Designing a minibinder against a Brevundimonas MarR regulator

How does a small helical protein grip a surface where positive charges, small polar groups and greasy side chains lie side by side? Covering hydrocarbon generally pays, but a polar group stripped of water needs a new partner. That was the problem facing a 74-residue minibinder on its target, a MarR-family DNA-binding transcriptional regulator from Brevundimonas.

The target sequence was: MAYDATTGAAPRRSRRRNALLEALELFRAADPNVRLSTVLAFLYLCENEGFCISELAAASGMTLATASRASRSLIAPGAPGALAPALGLAELRPLGKVRALHLSPAGRDLRDRLDATIVQATTII

The starting binder was: SRRERILEELERAAEELAEALFNDPDLRKEAEEEAKDFAYSIMHRNGVEDEEEEKELYDFFMEKVEEKLKELRQ

The two are predicted to dock like this:
């Protein structure tokens, strides 16, 4: 049984699952219908600012078309390259003949909230 | 060979782009920029530096995009 009736606190393993739920709720708050590919694209971007869509595709295993749609869904509404839902979590910047992905200020805020969720789940005391 | 691998990647990417453009009116508004991102990101990752080779590969890529679009419209 995962529940510890004596303390009322979830076991350590349940706290990790709750952190995953909390992280997913952060994405759902940004877009109730967010695609998993968009979530993954954002998370890969958090670790790889400056990469282009072929590098996203290579790192994630997405097709190039999926990587393109997912990354463009992260761009702010009205910005060059944006596709609906256009979450405003990323920006496209020129890099020679390609465009590179970077976190926006809102994207950095979401990254920081996700990191806080992970720290809380792994802190024993 | 390096050239054969790059041509294979470009052809697959061209087919993917054609299908995406065929199915998505919003993406069509960005078709030129999207085509450049697809083709030049593949060339970049594969170390293509020669300007003349880039043009040849881009022309090949666009030819394959157009071929696939014609196929999809039938």
């Amino acid at each position: 049984m995962a529940y510890d009736a004596t303390t009322g606190a979830a076991p350590r393993r349940s706290r990790r699952r709750n952190a995953l739920l909390e992280a997913l709720e952060l994405f759902r708050a940004a877009d109730p219908n967010v695609r998993l590919s968009t979530v993954l694209a954002f998370l890969y971007l958090c670790e790889n600012e400056g990469f282009c869509i072929s590098e996203l595709a290579a790192a994630s295993g997405m097709t190039l078309a999926t990587a393109s749609r997912a990354s463009r869904s992260l761009i702010a509404p009205g910005a060059p390259g944006a596709l609906a839902p256009a979450l405003g979590l990323a920006e496209l910047r020129p890099l020679g003949k390609v465009r590179a992905l970077h976190l926006s200020p809102a994207g950095r805020d979401l990254r920081d909230r996700l990191d806080a969720t992970i720290v809380q789940a792994t802190t024993i005391i | 060979s390096r050239r054969e691998r790059i041509l294979e990647e470009l052809e697959r990417a061209a087919e993917e782009l054609a299908e995406a453009l065929f199915n998505d009116p919003d993406l069509r508004k960005e078709a030129e920029e999207e085509a450049k991102d697809f083709a030049y990101s593949i060339m970049h990752r594969n170390g293509v530096e020669d300007e003349e080779e880039e043009k040849e590969l881009y022309d090949f890529f666009m030819e394959k995009v157009e071929e696939k679009l014609k196929e999809l419209r039938q």

All structures and outcomes here came from computation, and none from experiment. Each trial introduced one or more mutations into the template, meaning the best design so far.

Trial 1. In predicted binding, the E30V variant was essentially unchanged. On the binder's second helix, E30 had formed a salt bridge with target R72, whereas valine rested against target G81 and L83. Binder F38 and S41 each lost a contact as well. The new nonpolar packing apparently just offset these losses, and the starting design remained the template.

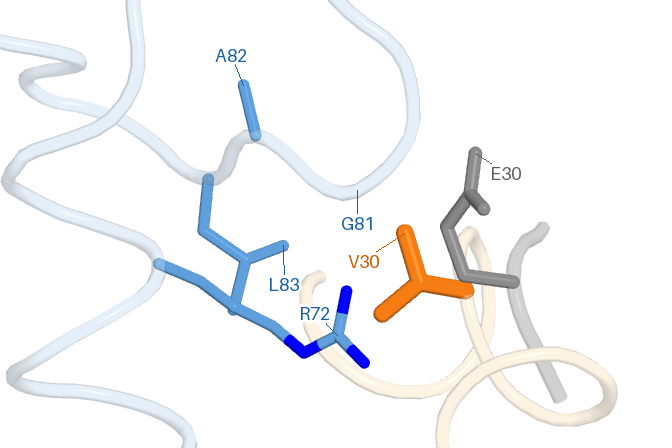
E30V is shown with target R72, G81, A82 and L83, the old side chain in gray, the new one in orange and target residues in blue. These views use one predicted model apiece and draw its polar contacts as dashes; a bond that most other predictions lack is treated as absent in the text.

Trial 2. The binder was changed by E16Q, and weaker predicted binding followed. From the first helix, E16 had touched target T63 and hydrogen-bonded to the backbone of target L64 and A65. Glutamine held no lasting contact, and the binder shifted on the target. Backbone amides there probably preferred a charged carboxylate to its neutral counterpart.

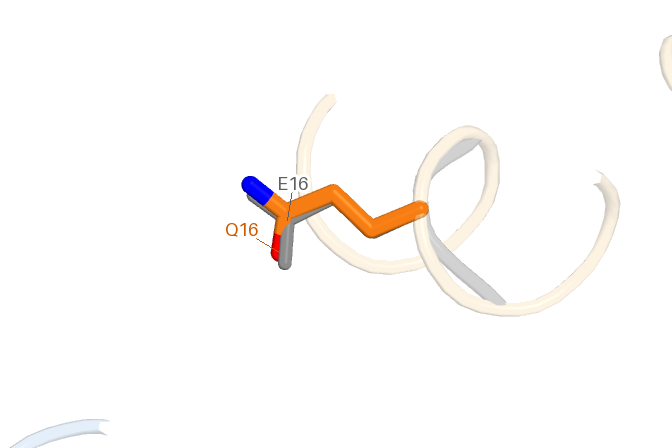
E16Q is shown with the old binder laid onto the new pose and no target residue near enough to draw.

Trial 3. According to the prediction, D24Y with Y40E made the binder far worse at holding the target. The binder's loop residue D24 had paired with target R69, and its second-helix Y40 had lain against target K97. The variant could not be placed reliably, so either loss, or both, might have been responsible.

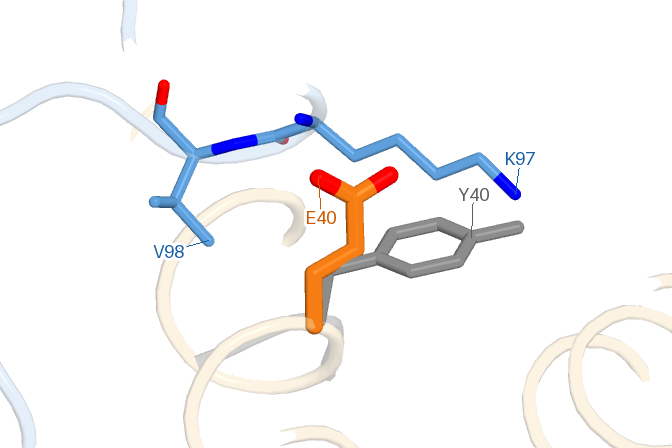
Y40E is shown beside target K97 and V98, with the variant laid onto the earlier pose.

Trial 4. Predicted affinity for the variant combining E30V and E33D stayed about the same. Valine again traded target R72 for G81 and L83. One helical turn along, binder E33 had only grazed target R99, while the shorter aspartate formed salt bridges with both arginines. These extra pairings brought no net benefit, and neither mutation was kept.

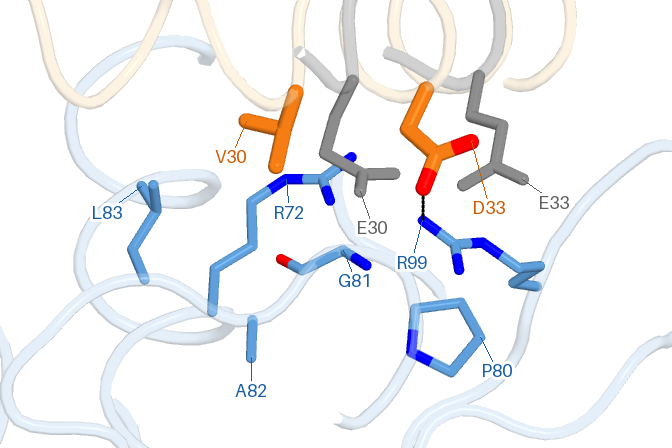
E33D and E30V are shown among target R72, P80, G81, A82, L83 and R99.

Trial 5. The binder bearing E30V and R45V was predicted to engage the target far more tightly than the template did. On the second helix, R45 had scarcely reached target S54, but valine settled against both S54 and E55. Binder V30 met target G81 and L83 as before, and binder E16 gained contacts with target T63, L64 and A65. Since E30V alone had been neutral, R45V seemed decisive, by itself or in partnership, perhaps because a compact side chain allowed closer seating. This design became the template.

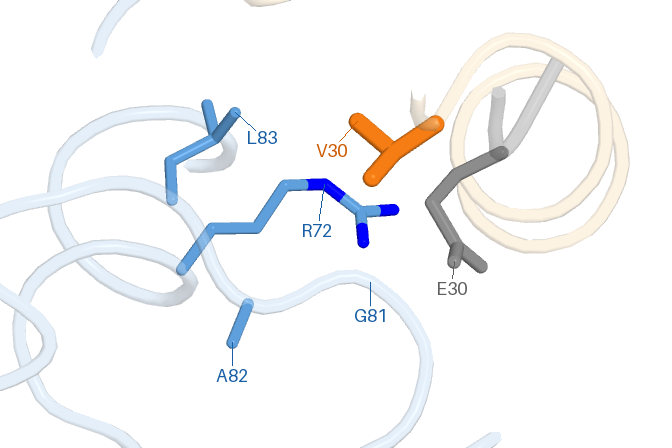
E30V is shown against target R72, G81, A82 and L83.

Trial 6. As for computed binding, the E33D variant was about level with the new template. Binder E33 now touched target P80 and G81 and made a backbone hydrogen bond to target R72. Aspartate gave up P80 but added a hydrogen bond to the G81 backbone, seemingly an even exchange. The template stood.

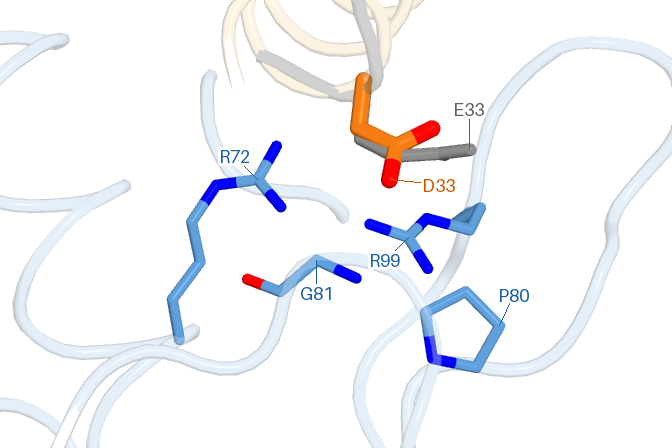
E33D is shown with target R72, P80, G81 and R99.

Trial 7. The binder received F38M, and the result was a large loss in predicted binding. In the middle of the second helix, F38 had nestled among target I53, L64, A65 and S68. Methionine reached only L64 and A65, suggesting that a flexible chain could not cover this patch as the broad, rigid ring had.

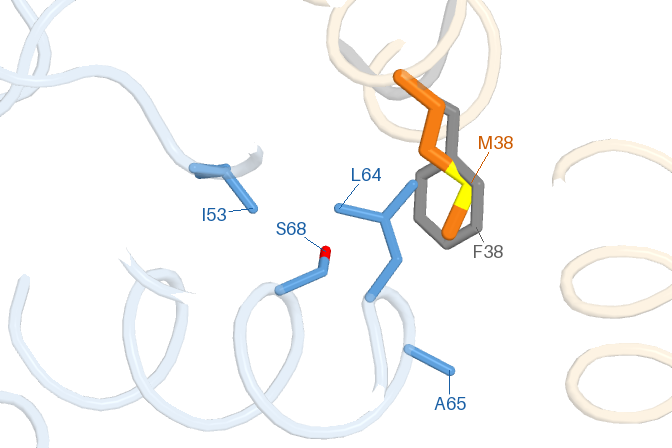
F38M is shown with target I53, L64, A65 and S68.

Trial 8. By the prediction, H44Y left the binder neither better nor worse at holding the target. Histidine, late in the second helix, had leaned on target V98, and tyrosine extended that contact to target L95. The added reach made no clear difference, and the template kept histidine.

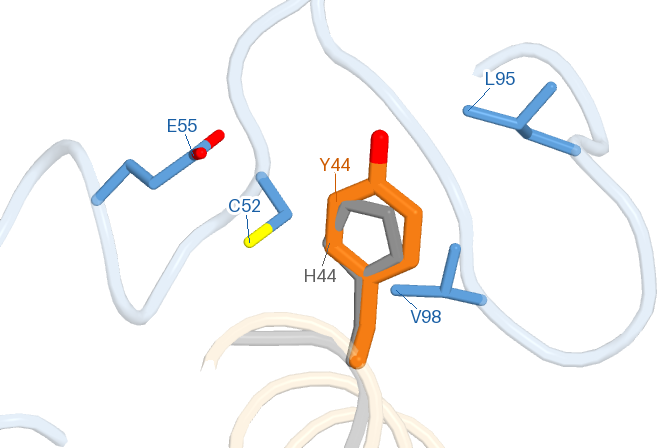
H44Y is shown near target C52, E55, L95 and V98.

Trial 9. Predicted affinity for the H44I variant fell sharply. Isoleucine still touched target V98, but binder E16, V30 and E33 each lost a contact, while binder D37 gained one. Given that tyrosine had been tolerated, a branched side chain in place of a flat ring may have disturbed the fit along the interface.

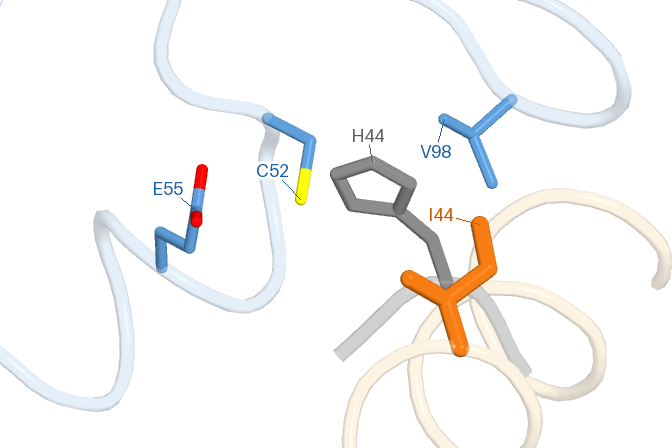
H44I is shown near target C52, E55 and V98.

Trial 10. With E34Y and I42S, both on the second helix, the binder was expected to grip far less tightly than the template. E34 had hydrogen-bonded to target S68 and paired with target R72, while I42 had covered target L64. No trustworthy arrangement emerged for the variant. A charge and a hydrophobic contact had gone together, so their costs could not be separated.

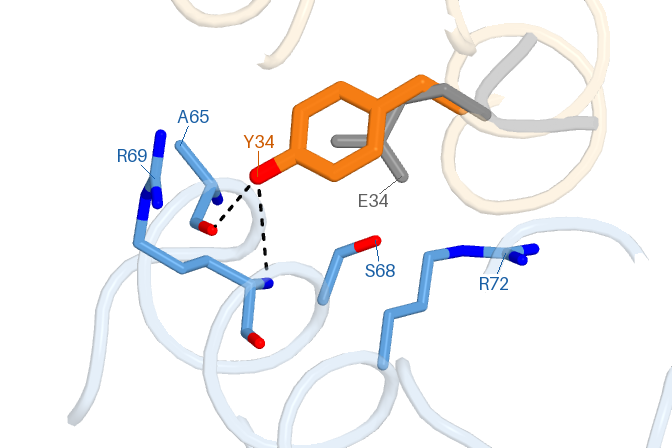
E34Y is shown with target A65, S68, R69 and R72.

Trial 11. In modelled binding, the D37E variant was impaired. From the second helix, D37 had bridged target R72 and R99. Glutamate kept the R99 pairing and reached that residue's backbone and target I53, but let go of R72. Binder E16 and V30 also lost contacts, so the longer acid may have fitted only at the expense of other positions.

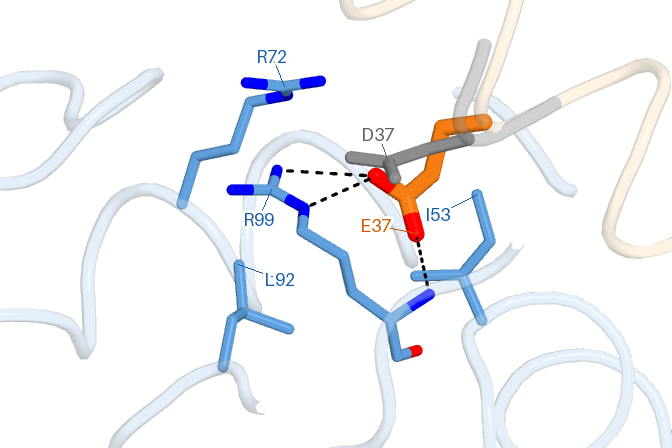
D37E is shown among target I53, R72, L92 and R99.

Trial 12. The binder was altered by V65A, and stronger predicted binding followed. This third-helix position had no stable contact with the target before or after, so the contacts did not explain the gain. Alanine's greater liking for helices might have helped the binder's own fold. The mutation was carried forward.

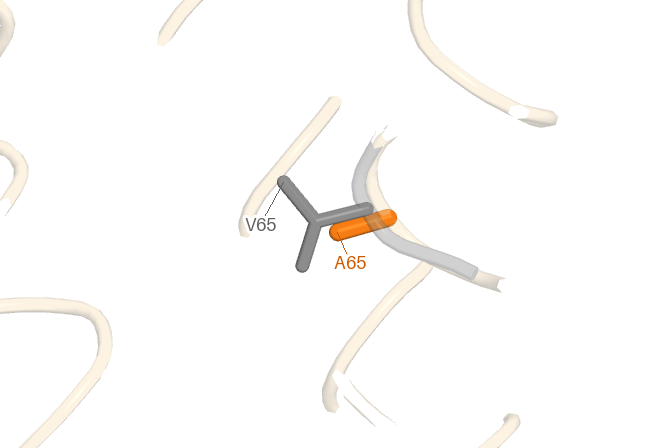
Binder mutation V65A is shown with no target residue near enough to draw.

Trial 13. According to the prediction, E33D, D37M, I42V and H44Y together made the binder better at holding the target. Binder position 37 surrendered its salt bridges to target R72 and R99, and its methionine lay against target I53, L92 and R99. Binder D33 took over both bridges. Meanwhile, binder V42 only brushed target L64, where isoleucine had packed, and binder Y44 added target L95. Plausibly, relocating the charge pairing freed position 37 for hydrophobic packing, though no single mutation could be credited. All four entered the template.

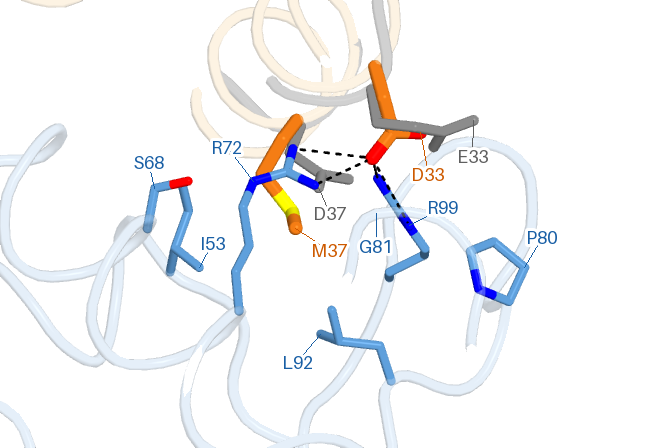
E33D and D37M are shown with target I53, S68, R72, P80, G81, L92 and R99.

Trial 14. Predicted affinity for the L7E variant hardly moved. Neither side chain at this first-helix position kept contact with the target, which probably explained why so large a chemical change mattered so little. Leucine stayed.

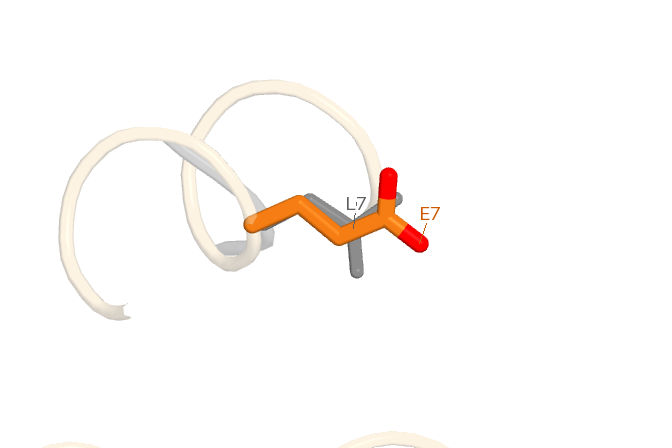
L7E is shown with no target residue close enough to appear.

Trial 15. The binder carrying D33K and S41T was computed to hold the target much less tightly than the template did. D33 had paired with target R72 and R99, and second-helix S41 had touched target C52 and hydrogen-bonded to target S54. The variant had no dependable placement. Lysine might have repelled the arginines, or threonine's extra methyl might have crowded a close contact.

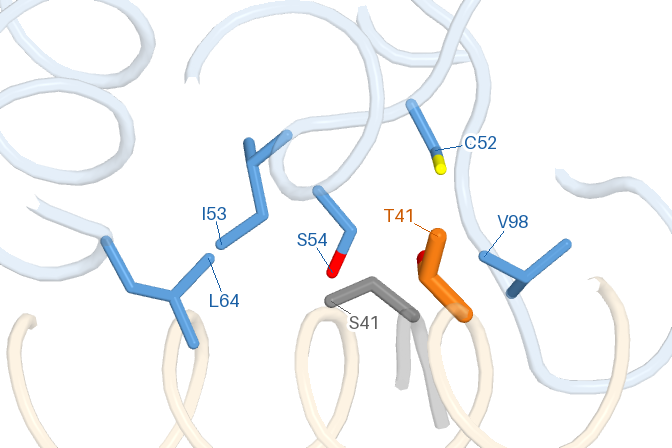
S41T is shown with target C52, I53, S54, L64 and V98, the variant laid onto the earlier pose.

Trial 16. In predicted binding, the variant with E16D and Y40L was severely impaired. Binder E16 had hydrogen-bonded to target T63 and the backbone of L64 and A65, and binder Y40 had rested on target K97. How the variant sat remained uncertain. Aspartate may have been too short for those bonds, but the lost aromatic ring could also have mattered.

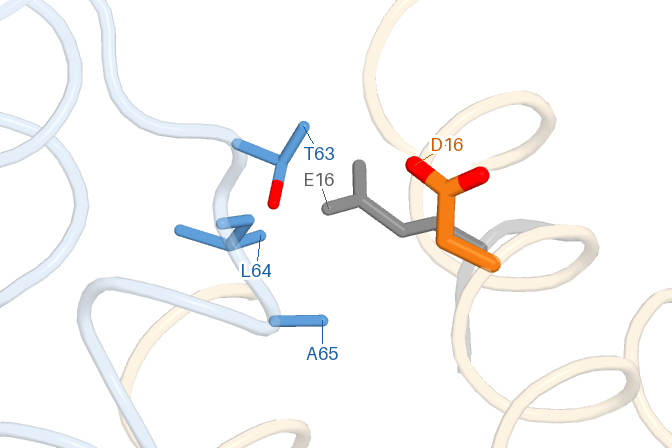
E16D is shown beside target T63, L64 and A65, with the variant laid onto the earlier pose.

The best design overall came from trial 13. It carried E30V, E33D, D37M, I42V, H44Y, R45V and V65A, had a confidently modelled interface, and was predicted to bind far better than the starting binder.

Its sequence was: SRRERILEELERAAEELAEALFNDPDLRKVAEDEAKMFAYSVMYVNGVEDEEEEKELYDFFMEKAEEKLKELRQ

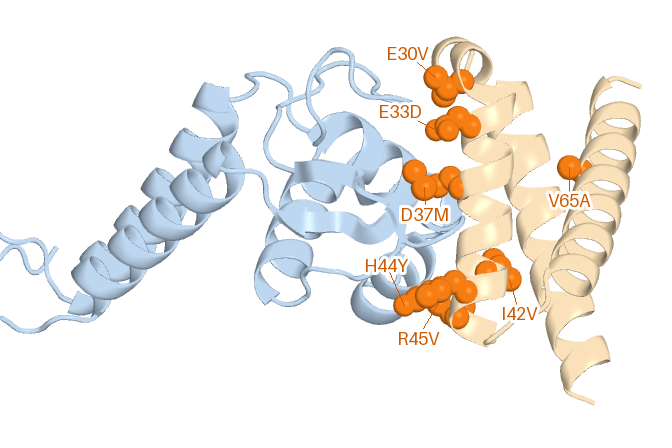
The final complex is shown with the target in pale blue, the binder in pale orange and side chains differing from the start as orange spheres.

So what did this target want from a binder? The predictions favored glutamate at binder position 16, facing the backbone of target L64 and A65, and acids at binder positions 33 and 34, facing target R72 and R99. They favored an aromatic ring at binder position 38 over target I53, L64 and A65, a flat ring at 44 against target V98, and compact valine at 45 against target S54 and E55. Methionine at binder position 37 and valine at 30 belonged to improved combinations, while alanine at 65 helped from outside the interface. Binder Y40, S41 and E54 completed the contact surface.

The predictions argued against a neutral amide at binder position 16, methionine at 38, isoleucine at 44 and a longer acid at 37. Less certainly, since these mutations came in pairs, they also discouraged shortening binder E16, placing lysine at 33 or serine at 42, and replacing binder D24, E34, Y40 or S41.